User: The target is an SCP domain-containing protein from Peronosporaceae.

Target sequence: MTVTQSAVALLLVLAATSNGASEAANLRQVQRNLGDATYTQSDDYFSAMLDAVNKERGANGLSALCMNKKLQAAAQRHSDDQAKHNFMAHDGSDGSTMSQRVTDASYKWNAVAENVAAGQVDVDAVMKSWMNSPGHRANILGADYTMFGTAYAYNADSTYTHYWTQDFGAGSTEECDSSDSTQQNAAVQN

Starting binder sequence: MYYEIYEEGGLLYVILAYTLKDDDDDDEELIKEVERELSKAMYELIKNDKELAKDAIMSSQVIREGDNIIIIMVAVLDLSLFKRR

A model of the two together, with the target as the first chain:
Amino acid sequence: MTVTQSAVALLLVLAATSNGASEAANLRQVQRNLGDATYTQSDDYFSAMLDAVNKERGANGLSALCMNKKLQAAAQRHSDDQAKHNFMAHDGSDGSTMSQRVTDASYKWNAVAENVAAGQVDVDAVMKSWMNSPGHRANILGADYTMFGTAYAYNADSTYTHYWTQDFGAGSTEECDSSDSTQQNAAVQN
Amino acid sequence: MYYEIYEEGGLLYVILAYTLKDDDDDDEELIKEVERELSKAMYELIKNDKELAKDAIMSSQVIREGDNIIIIMVAVLDLSLFKRR
Repeated sequence: MTVTQSAVALLLVLAATSNGASEAANLRQVQRNLGDATYTQSDDYFSAMLDAVNKERGANGLSALCMNKKLQAAAQRHSDDQAKHNFMAHDGSDGSTMSQRVTDASYKWNAVAENVAAGQVDVDAVMKSWMNSPGHRANILGADYTMFGTAYAYNADSTYTHYWTQDFGAGSTEECDSSDSTQQNAAVQN
Repeated sequence: MYYEIYEEGGLLYVILAYTLKDDDDDDEELIKEVERELSKAMYELIKNDKELAKDAIMSSQVIREGDNIIIIMVAVLDLSLFKRR
């Protein structure tokens, strides 16, 4: 009965392995059967995250956010930075602050916010964590924001493995992404 | 600087906030300085628990409100697995 518990002693926990057969796949590089499938099903993080945010906003009487590629670039820079350098913080490994990364992406903002998360394995898990936290929920439900960018990065060799970023913005000269082969224009409704 | 730290249900909560007064024209540099100070304070408060956390969430926001600029930073660390290992 050591399969579920003892395999995790190497990795700190209940990285449950099924009964006897999956040990090498779960803890090593050769996770073809389960890890890859879970990963593939989560490939559309951007749409799922926007939909989840806008569902919560609609439930609270707020206007939907639209995607903005500059905010998305700032978010991706930060998720990549955290995953690559194995840390979690709002400041980047290069000393950049959250507001500076948004400005570096050429987004001209009047208000900006960021949520980061590390460890959660999918959008549902991270949204649950954020919505159950007063400060993080406040960013998601911020009435001043009109635009959104989000990102995800993965590093199996890092402490948390999964690194999520949401950047929220308001900027009078900035625009929603439009007609970019996505269905975001169908998701924007009051 | 406002701060609040508490632990509940295996989670560690750290909340920092700072309000800038509207006393100059170069708000971007002041905002960056406050963000860096809050990030430093957050790091010092959570650094020992962060390596033990199963997962974590953090938020930051910069809000202009009247004559004030409010900067808030929050961390929640899930320590439920080991608590202090």

All structures and outcomes here are computed predictions, with no experimental confirmation.

Binder strand residue Asp55 rests against target Gly119 and Gln120. Is Asp55→Ser expected to keep, gain or lose binding?

Expert: It is likely to keep it, and the starting design remains the template. Serine only grazes target Ala118 and Gln120, while binder Arg36 picks up target Thr97. The aspartate's charge seems dispensable.

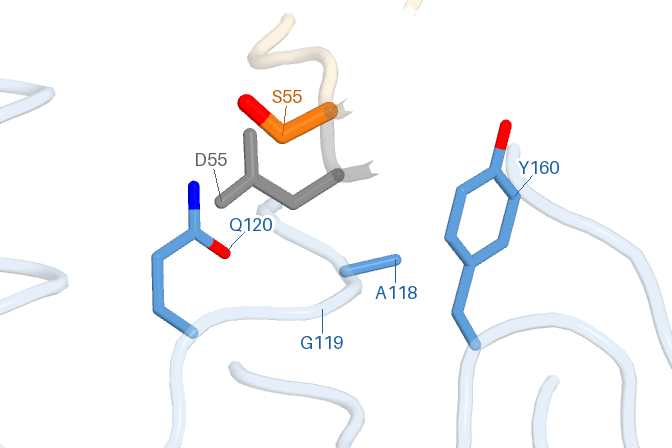
Asp55→Ser near target Gly119 and Gln120, with the old side chain gray, the new one orange and target residues blue. Here and below, any dashes link polar atoms that lie close in one sampled model; a bond that most other predictions lack is treated as absent in the text.

User: Lys32, in the binder's first helix, lies against target Gln100. Which way, if any, would Lys32→Val move predicted binding?

Expert: Upward, so this mutant becomes the template. Valine keeps the contact, and binder Arg36 now touches target Thr97 and hydrogen-bonds to Gln100. A shorter, uncharged neighbor may let the arginine settle in.

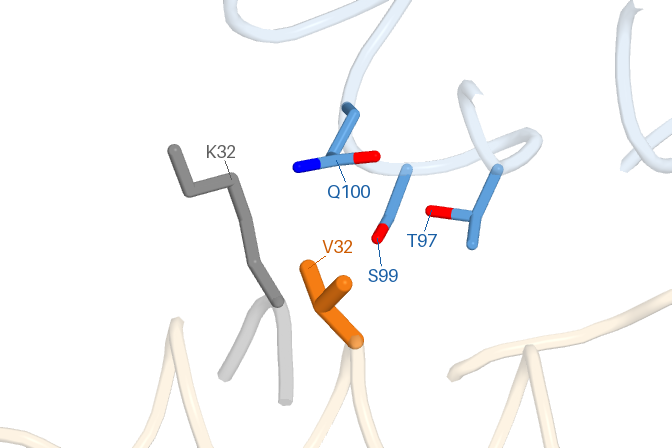
Lys32→Val beside target Thr97, Ser99 and Gln100.

User: Binder strand residue Ser60 touches target His90, and its backbone hydrogen-bonds to His90 and Glu114. Does Ser60→Ile enhance predicted binding?

Expert: Yes, and it joins the template. The pose shifts, and isoleucine keeps those bonds, adds a backbone bond to target Asn139 and packs against His90, Met98 and Glu114. Either the extra nonpolar surface or the new seating could be responsible.

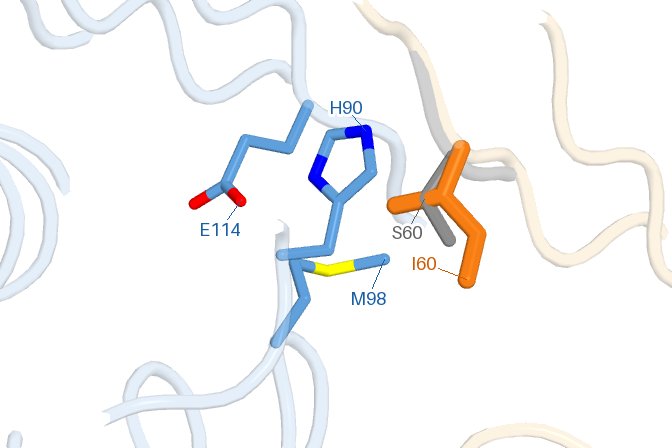
Ser60→Ile among target His90, Met98 and Glu114.

User: Lys54, on the same binder strand, just brushes target Tyr160. Should Lys54→Tyr go into an affinity-maturation round?

Expert: No, it is predicted to undermine binding severely. Tyrosine packs against Tyr160, but the binder moves: its Met58 loses target Ala89, and its Gln61 stops packing against target Asn139. Accommodating the ring may disturb the rest of the strand.

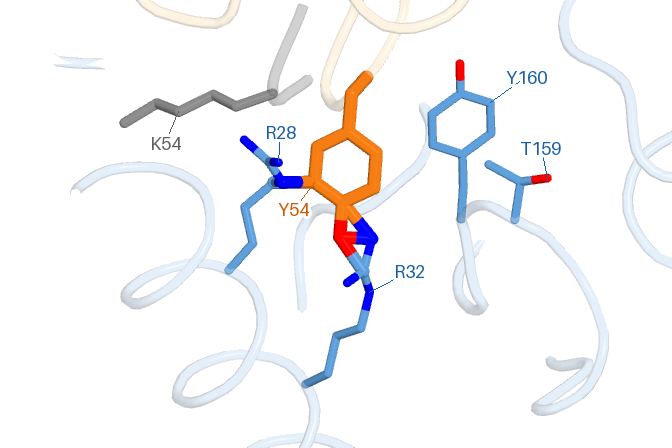
Lys54→Tyr near target Arg28 and Tyr160, with the old binder laid onto the new pose.

User: Is predicted binding impaired by Lys54→Leu, at that same light contact with target Tyr160?

Expert: Yes, greatly, and no reliable bound arrangement emerges. Both replacements remove a flexible, positively charged side chain, which may be what matters, though lysine's slim contact does not explain losses this large.

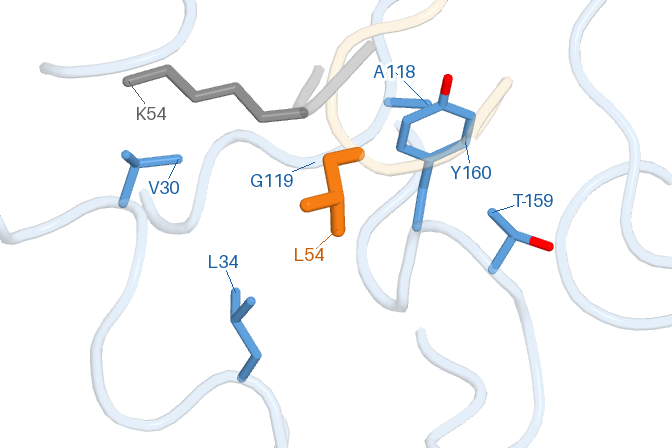
Lys54→Leu near target Thr159 and Tyr160, with the mutant laid onto the template's pose.

User: Binder helix residue Arg36 touches target Thr97 and hydrogen-bonds to Gln100 and the Gly95 backbone. Should Arg36→Leu keep, gain or lose predicted binding?

Expert: It is likely to lose a great deal, so Arg36 stays. The pose shifts, and leucine retains only the Thr97 contact. This polar patch, near target Asp91, may prefer a long, positively charged side chain.

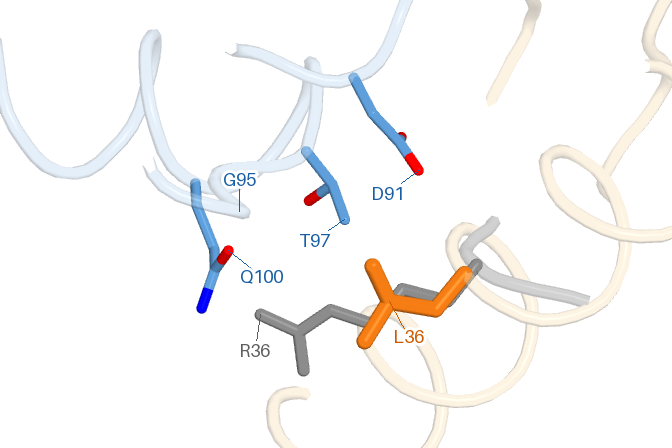
Arg36→Leu near target Asp91, Gly95, Thr97 and Gln100.

User: On the binder's strands, Ser59 makes backbone bonds to target His90 and His136, Gln61 touches target Ala113 and hydrogen-bonds to Asn139, and Val74 meets target His136. Where would Ser59→Gln + Gln61→Val + Val74→Thr take predicted binding?

Expert: Far downward, with no dependable placement of the binder, so the template stands. Glutamine might crowd the histidines, valine has no side-chain hydrogen bonds to offer, and threonine makes a nonpolar contact more polar. Their effects cannot be separated.

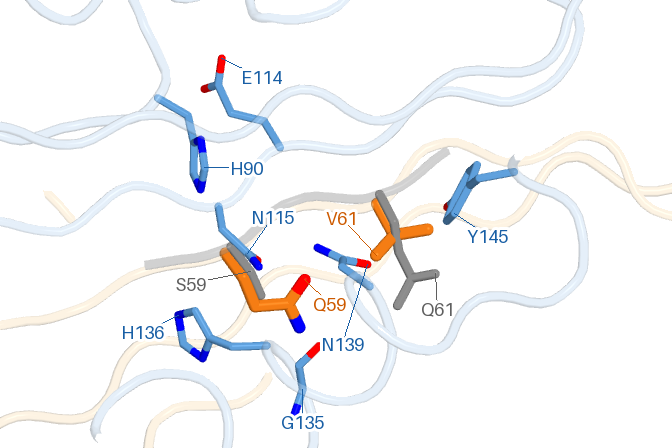
Ser59→Gln + Gln61→Val near target His90, His136 and Asn139, with the mutant laid onto the template's pose.

User: Binder helix residue Glu35 hydrogen-bonds to target Thr97 and Ser99, and to the backbone of Met98 and Ser99. Is predicted binding enhanced by Glu35→Pro?

Expert: No, it is sharply diminished, and the complex cannot be modelled with confidence. Proline removes the carboxylate that accepts those bonds and probably distorts the helix too. Glu35 stays.

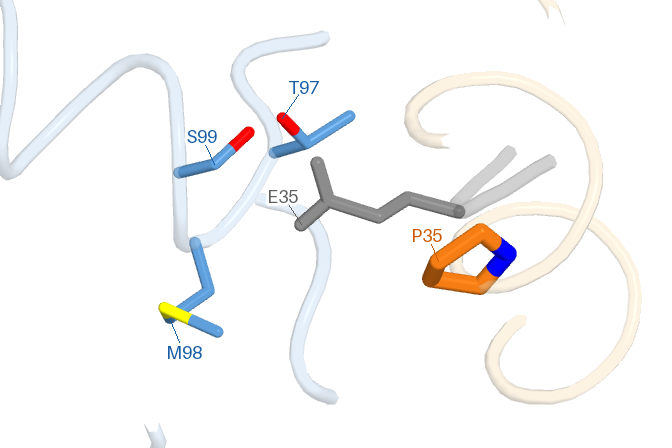
Glu35→Pro beside target Thr97, Met98 and Ser99, with the mutant laid onto the template's pose.

User: Binder Val32 touches target Gln100. Along the binder's strand, Ile57 nestles among target Ala117, Ser129, Trp130 and His136, and Val62 meets target Trp109 and Val112. Is Val32→Ile + Ile57→Leu + Val62→Ile worth including in affinity maturation?

Expert: It is optional: predicted binding is about the same, and the template is unchanged. All three keep their partners, and Ile62 adds target Met98, but binder Lys50 and Val74 stop packing against target Met88 and His136, respectively. The mutations could be individually neutral or cancel out.

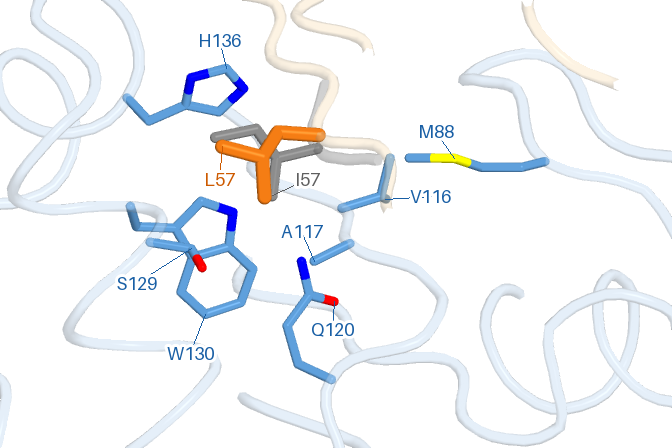
Ile57→Leu among target Ala117, Ser129, Trp130 and His136.

User: Binder Glu35 bonds to target Thr97 through Ser99, and binder loop residue Ala53 skims target Tyr160. Binder strand residue Met58 lies against target Met88, Ala89, His90 and Val116. Does Glu35→Tyr + Ala53→Gly + Met58→Trp impair predicted binding?

Expert: Yes, severely; no convincing pose is found, and none is carried forward. Tyrosine may break the glutamate's bond network, glycine may loosen the loop, and tryptophan may overfill methionine's space. No single mutation can be blamed.

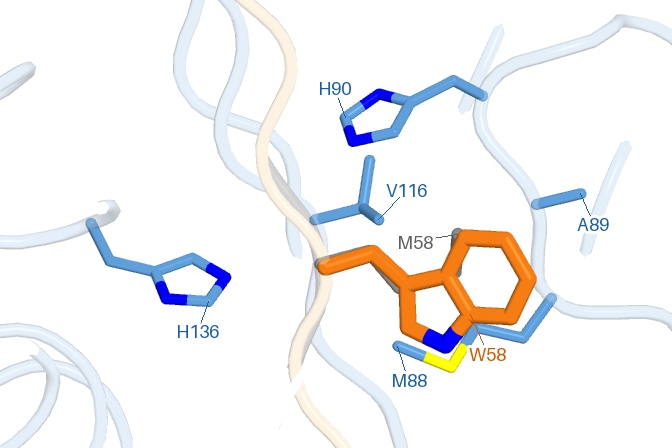
Met58→Trp among target Met88, Ala89, His90 and Val116.

User: Binder Val62 touches target Trp109 and pairs backbones with Val112. Is Val62→Ile alone expected to keep, gain or lose binding?

Expert: It is likely to gain a great deal, and becomes the template. Isoleucine keeps the backbone pairing but now packs against target Met98 instead of Trp109 and Val112. Elsewhere, binder Glu51 meets target Ala21, and the backbones of binder Glu51 and Ala53 bond to target Arg28, although binder Lys50 and Gln61 each lose a packing contact.

The added carbon may improve the fit at Met98, but the distant contacts could also contribute. The earlier triple mutant containing Val62→Ile showed no predicted gain, so its other mutations apparently masked the benefit.

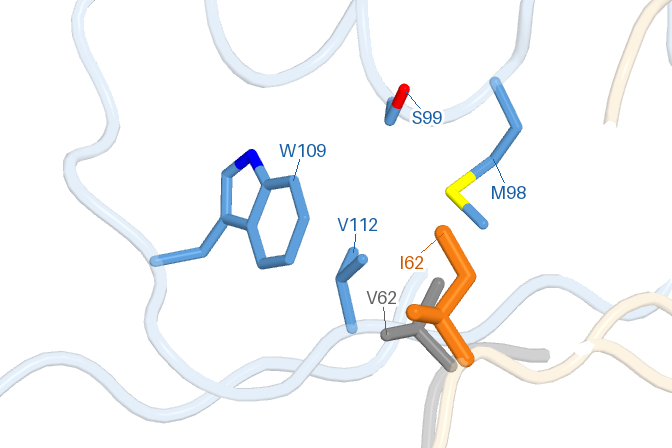
Val62→Ile near target Met98, Trp109 and Val112.

User: Binder Val32 still rests on target Gln100. In what direction, if any, would Val32→Ile move predicted binding?

Expert: It stays put, and Val32 is retained. Isoleucine touches the same partner, while binder Glu51 and Phe82 lose target Ala21 and Ala24, respectively. This points tentatively to Ile57→Leu as the offsetting mutation in that triple mutant, though it has not been tried alone.

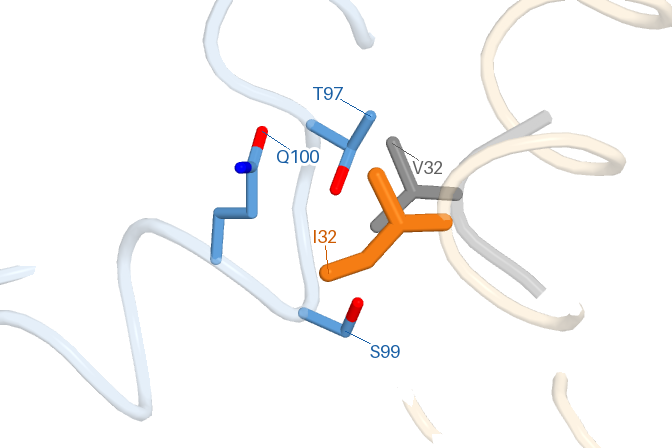
Val32→Ile beside target Thr97, Ser99 and Gln100.

User: Binder strand residue Ala56 sits against target Met88 and pairs backbones with Ala118. Does Ala56→Val enhance predicted binding?

Expert: No, it is diminished, so Ala56 stays. Valine keeps both contacts, but the pose shifts. Binder Ile62 regains target Val112, while the contacts with target Ala21 and Arg28 disappear. A branched side chain may be too bulky here.

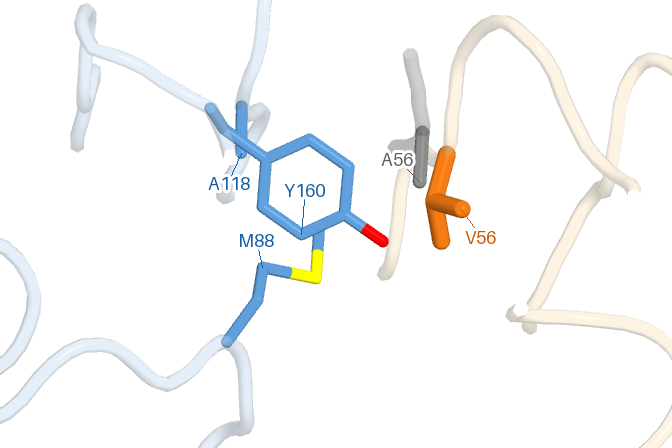
Ala56→Val near target Met88, Ala118 and Tyr160.

User: Binder Arg36 still bonds to target Gly95 and Gln100 and touches Thr97. Should Arg36→Lys go into affinity maturation?

Expert: It is optional, as predicted binding seems unaffected; the template keeps arginine. Lysine touches Thr97 but makes neither hydrogen bond. Since leucine also lacks those bonds and fares far worse, positive charge or length probably matters more than the bonds themselves.

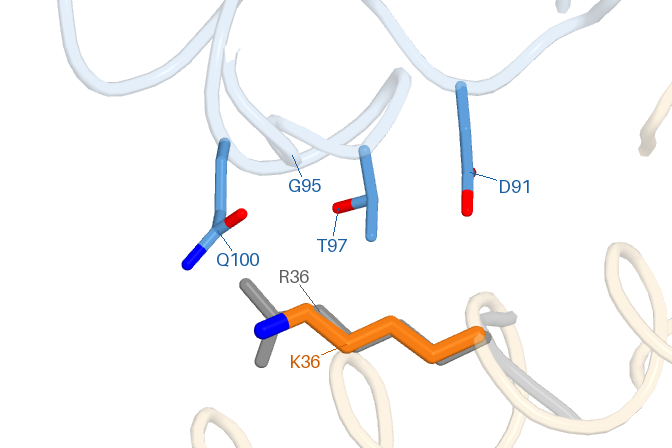
Arg36→Lys near target Asp91, Gly95, Thr97 and Gln100.

User: Binder Asp55 lies against target Gly119 and Gln120. Is predicted binding impaired by Asp55→Tyr?

Expert: Yes, badly, and it is left out. Residue 55 switches to target Tyr160, with packing and a backbone bond, and the binder shifts. A few contacts appear elsewhere, but binder Ser39 stops packing against target Asp91, and binder Lys50 loses its bonds to target Met88 and Tyr160. Given that serine is tolerated, size is the likely problem.

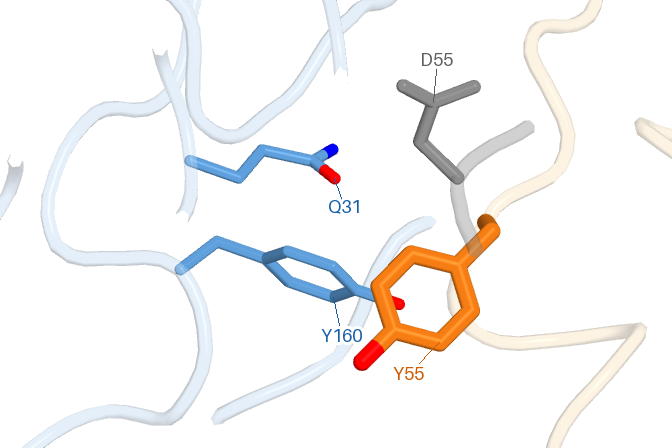
Asp55→Tyr near target Gln31 and Tyr160, with the old binder laid onto the new pose.

User: Binder helix residue Lys50 bonds to target Tyr160 and the Met88 backbone. Binder Ile60 packs against target His90, Met98 and Glu114, and binder Gln61 touches target Ala113 and bonds to Tyr145. Is Lys50→Leu + Ile60→Ser + Gln61→Arg expected to keep, gain or lose binding?

Expert: It is likely to gain, and becomes the template. Leu50 keeps only the backbone bond to Tyr160, and Arg61 only the Ala113 contact. Ser60 packs against just His90 but retains all its backbone bonds, including the one to Asn139. Binder Ile62 regains target Val112, and binder Glu51 loses target Ala21.

These mostly reduced contacts do not explain the gain, and no one mutation can take credit. Isoleucine at 60 appears dispensable in this combination.

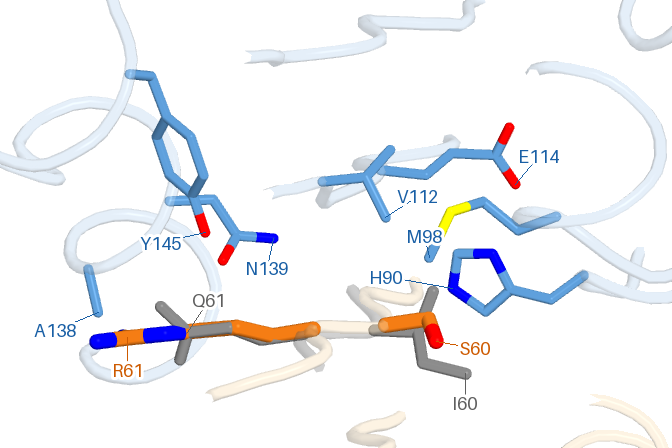
Ile60→Ser + Gln61→Arg near target His90, Met98, Glu114, Asn139 and Tyr145.

User: Which design is best overall, and what does this target want from a binder?

Expert: That last mutant is best, predicted to bind far better than the start, with a confidently modelled interface. It carries Lys32→Val + Lys50→Leu + Gln61→Arg + Val62→Ile, with position 60 back to serine.

Final binder sequence: MYYEIYEEGGLLYVILAYTLKDDDDDDEELIVEVERELSKAMYELIKNDLELAKDAIMSSRIIREGDNIIIIMVAVLDLSLFKRR

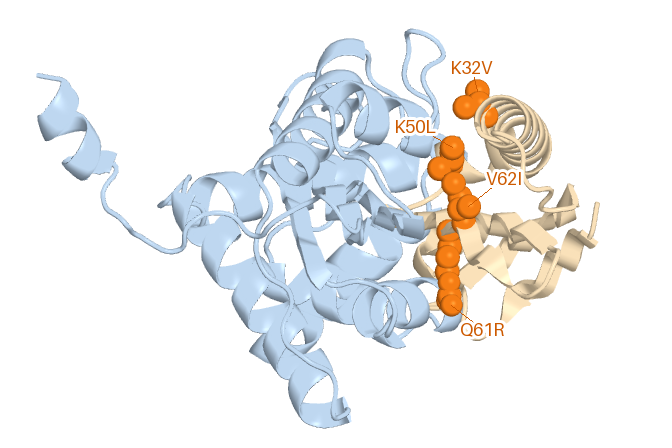
The final complex, with the target pale blue, the binder pale orange and side chains that differ from the start as orange spheres.

The predictions favor a binder strand whose residues 56, 58, 60 and 62 pair backbones with target Ala118, Val116, Glu114 and Val112. Along it, they favor small alanine at 56 and isoleucine at 62, reaching target Met98. Ile57 near target Trp130 and Met58 near target His90 supply nonpolar packing, though neither is tested alone. Position 60 accepts serine or isoleucine, depending on context.

On the binder's helix, they favor valine or isoleucine at 32, glutamate at 35 to bond with target Thr97 through Ser99, and arginine or lysine at 36. Nearer target Tyr160, they favor binder Lys54 and a small polar residue at 55.

The changes to avoid, by these predictions, are proline at 35, leucine at 36 or 54, valine at 56, and tyrosine at 54 or 55, where packing against target Tyr160 comes with a displaced binder.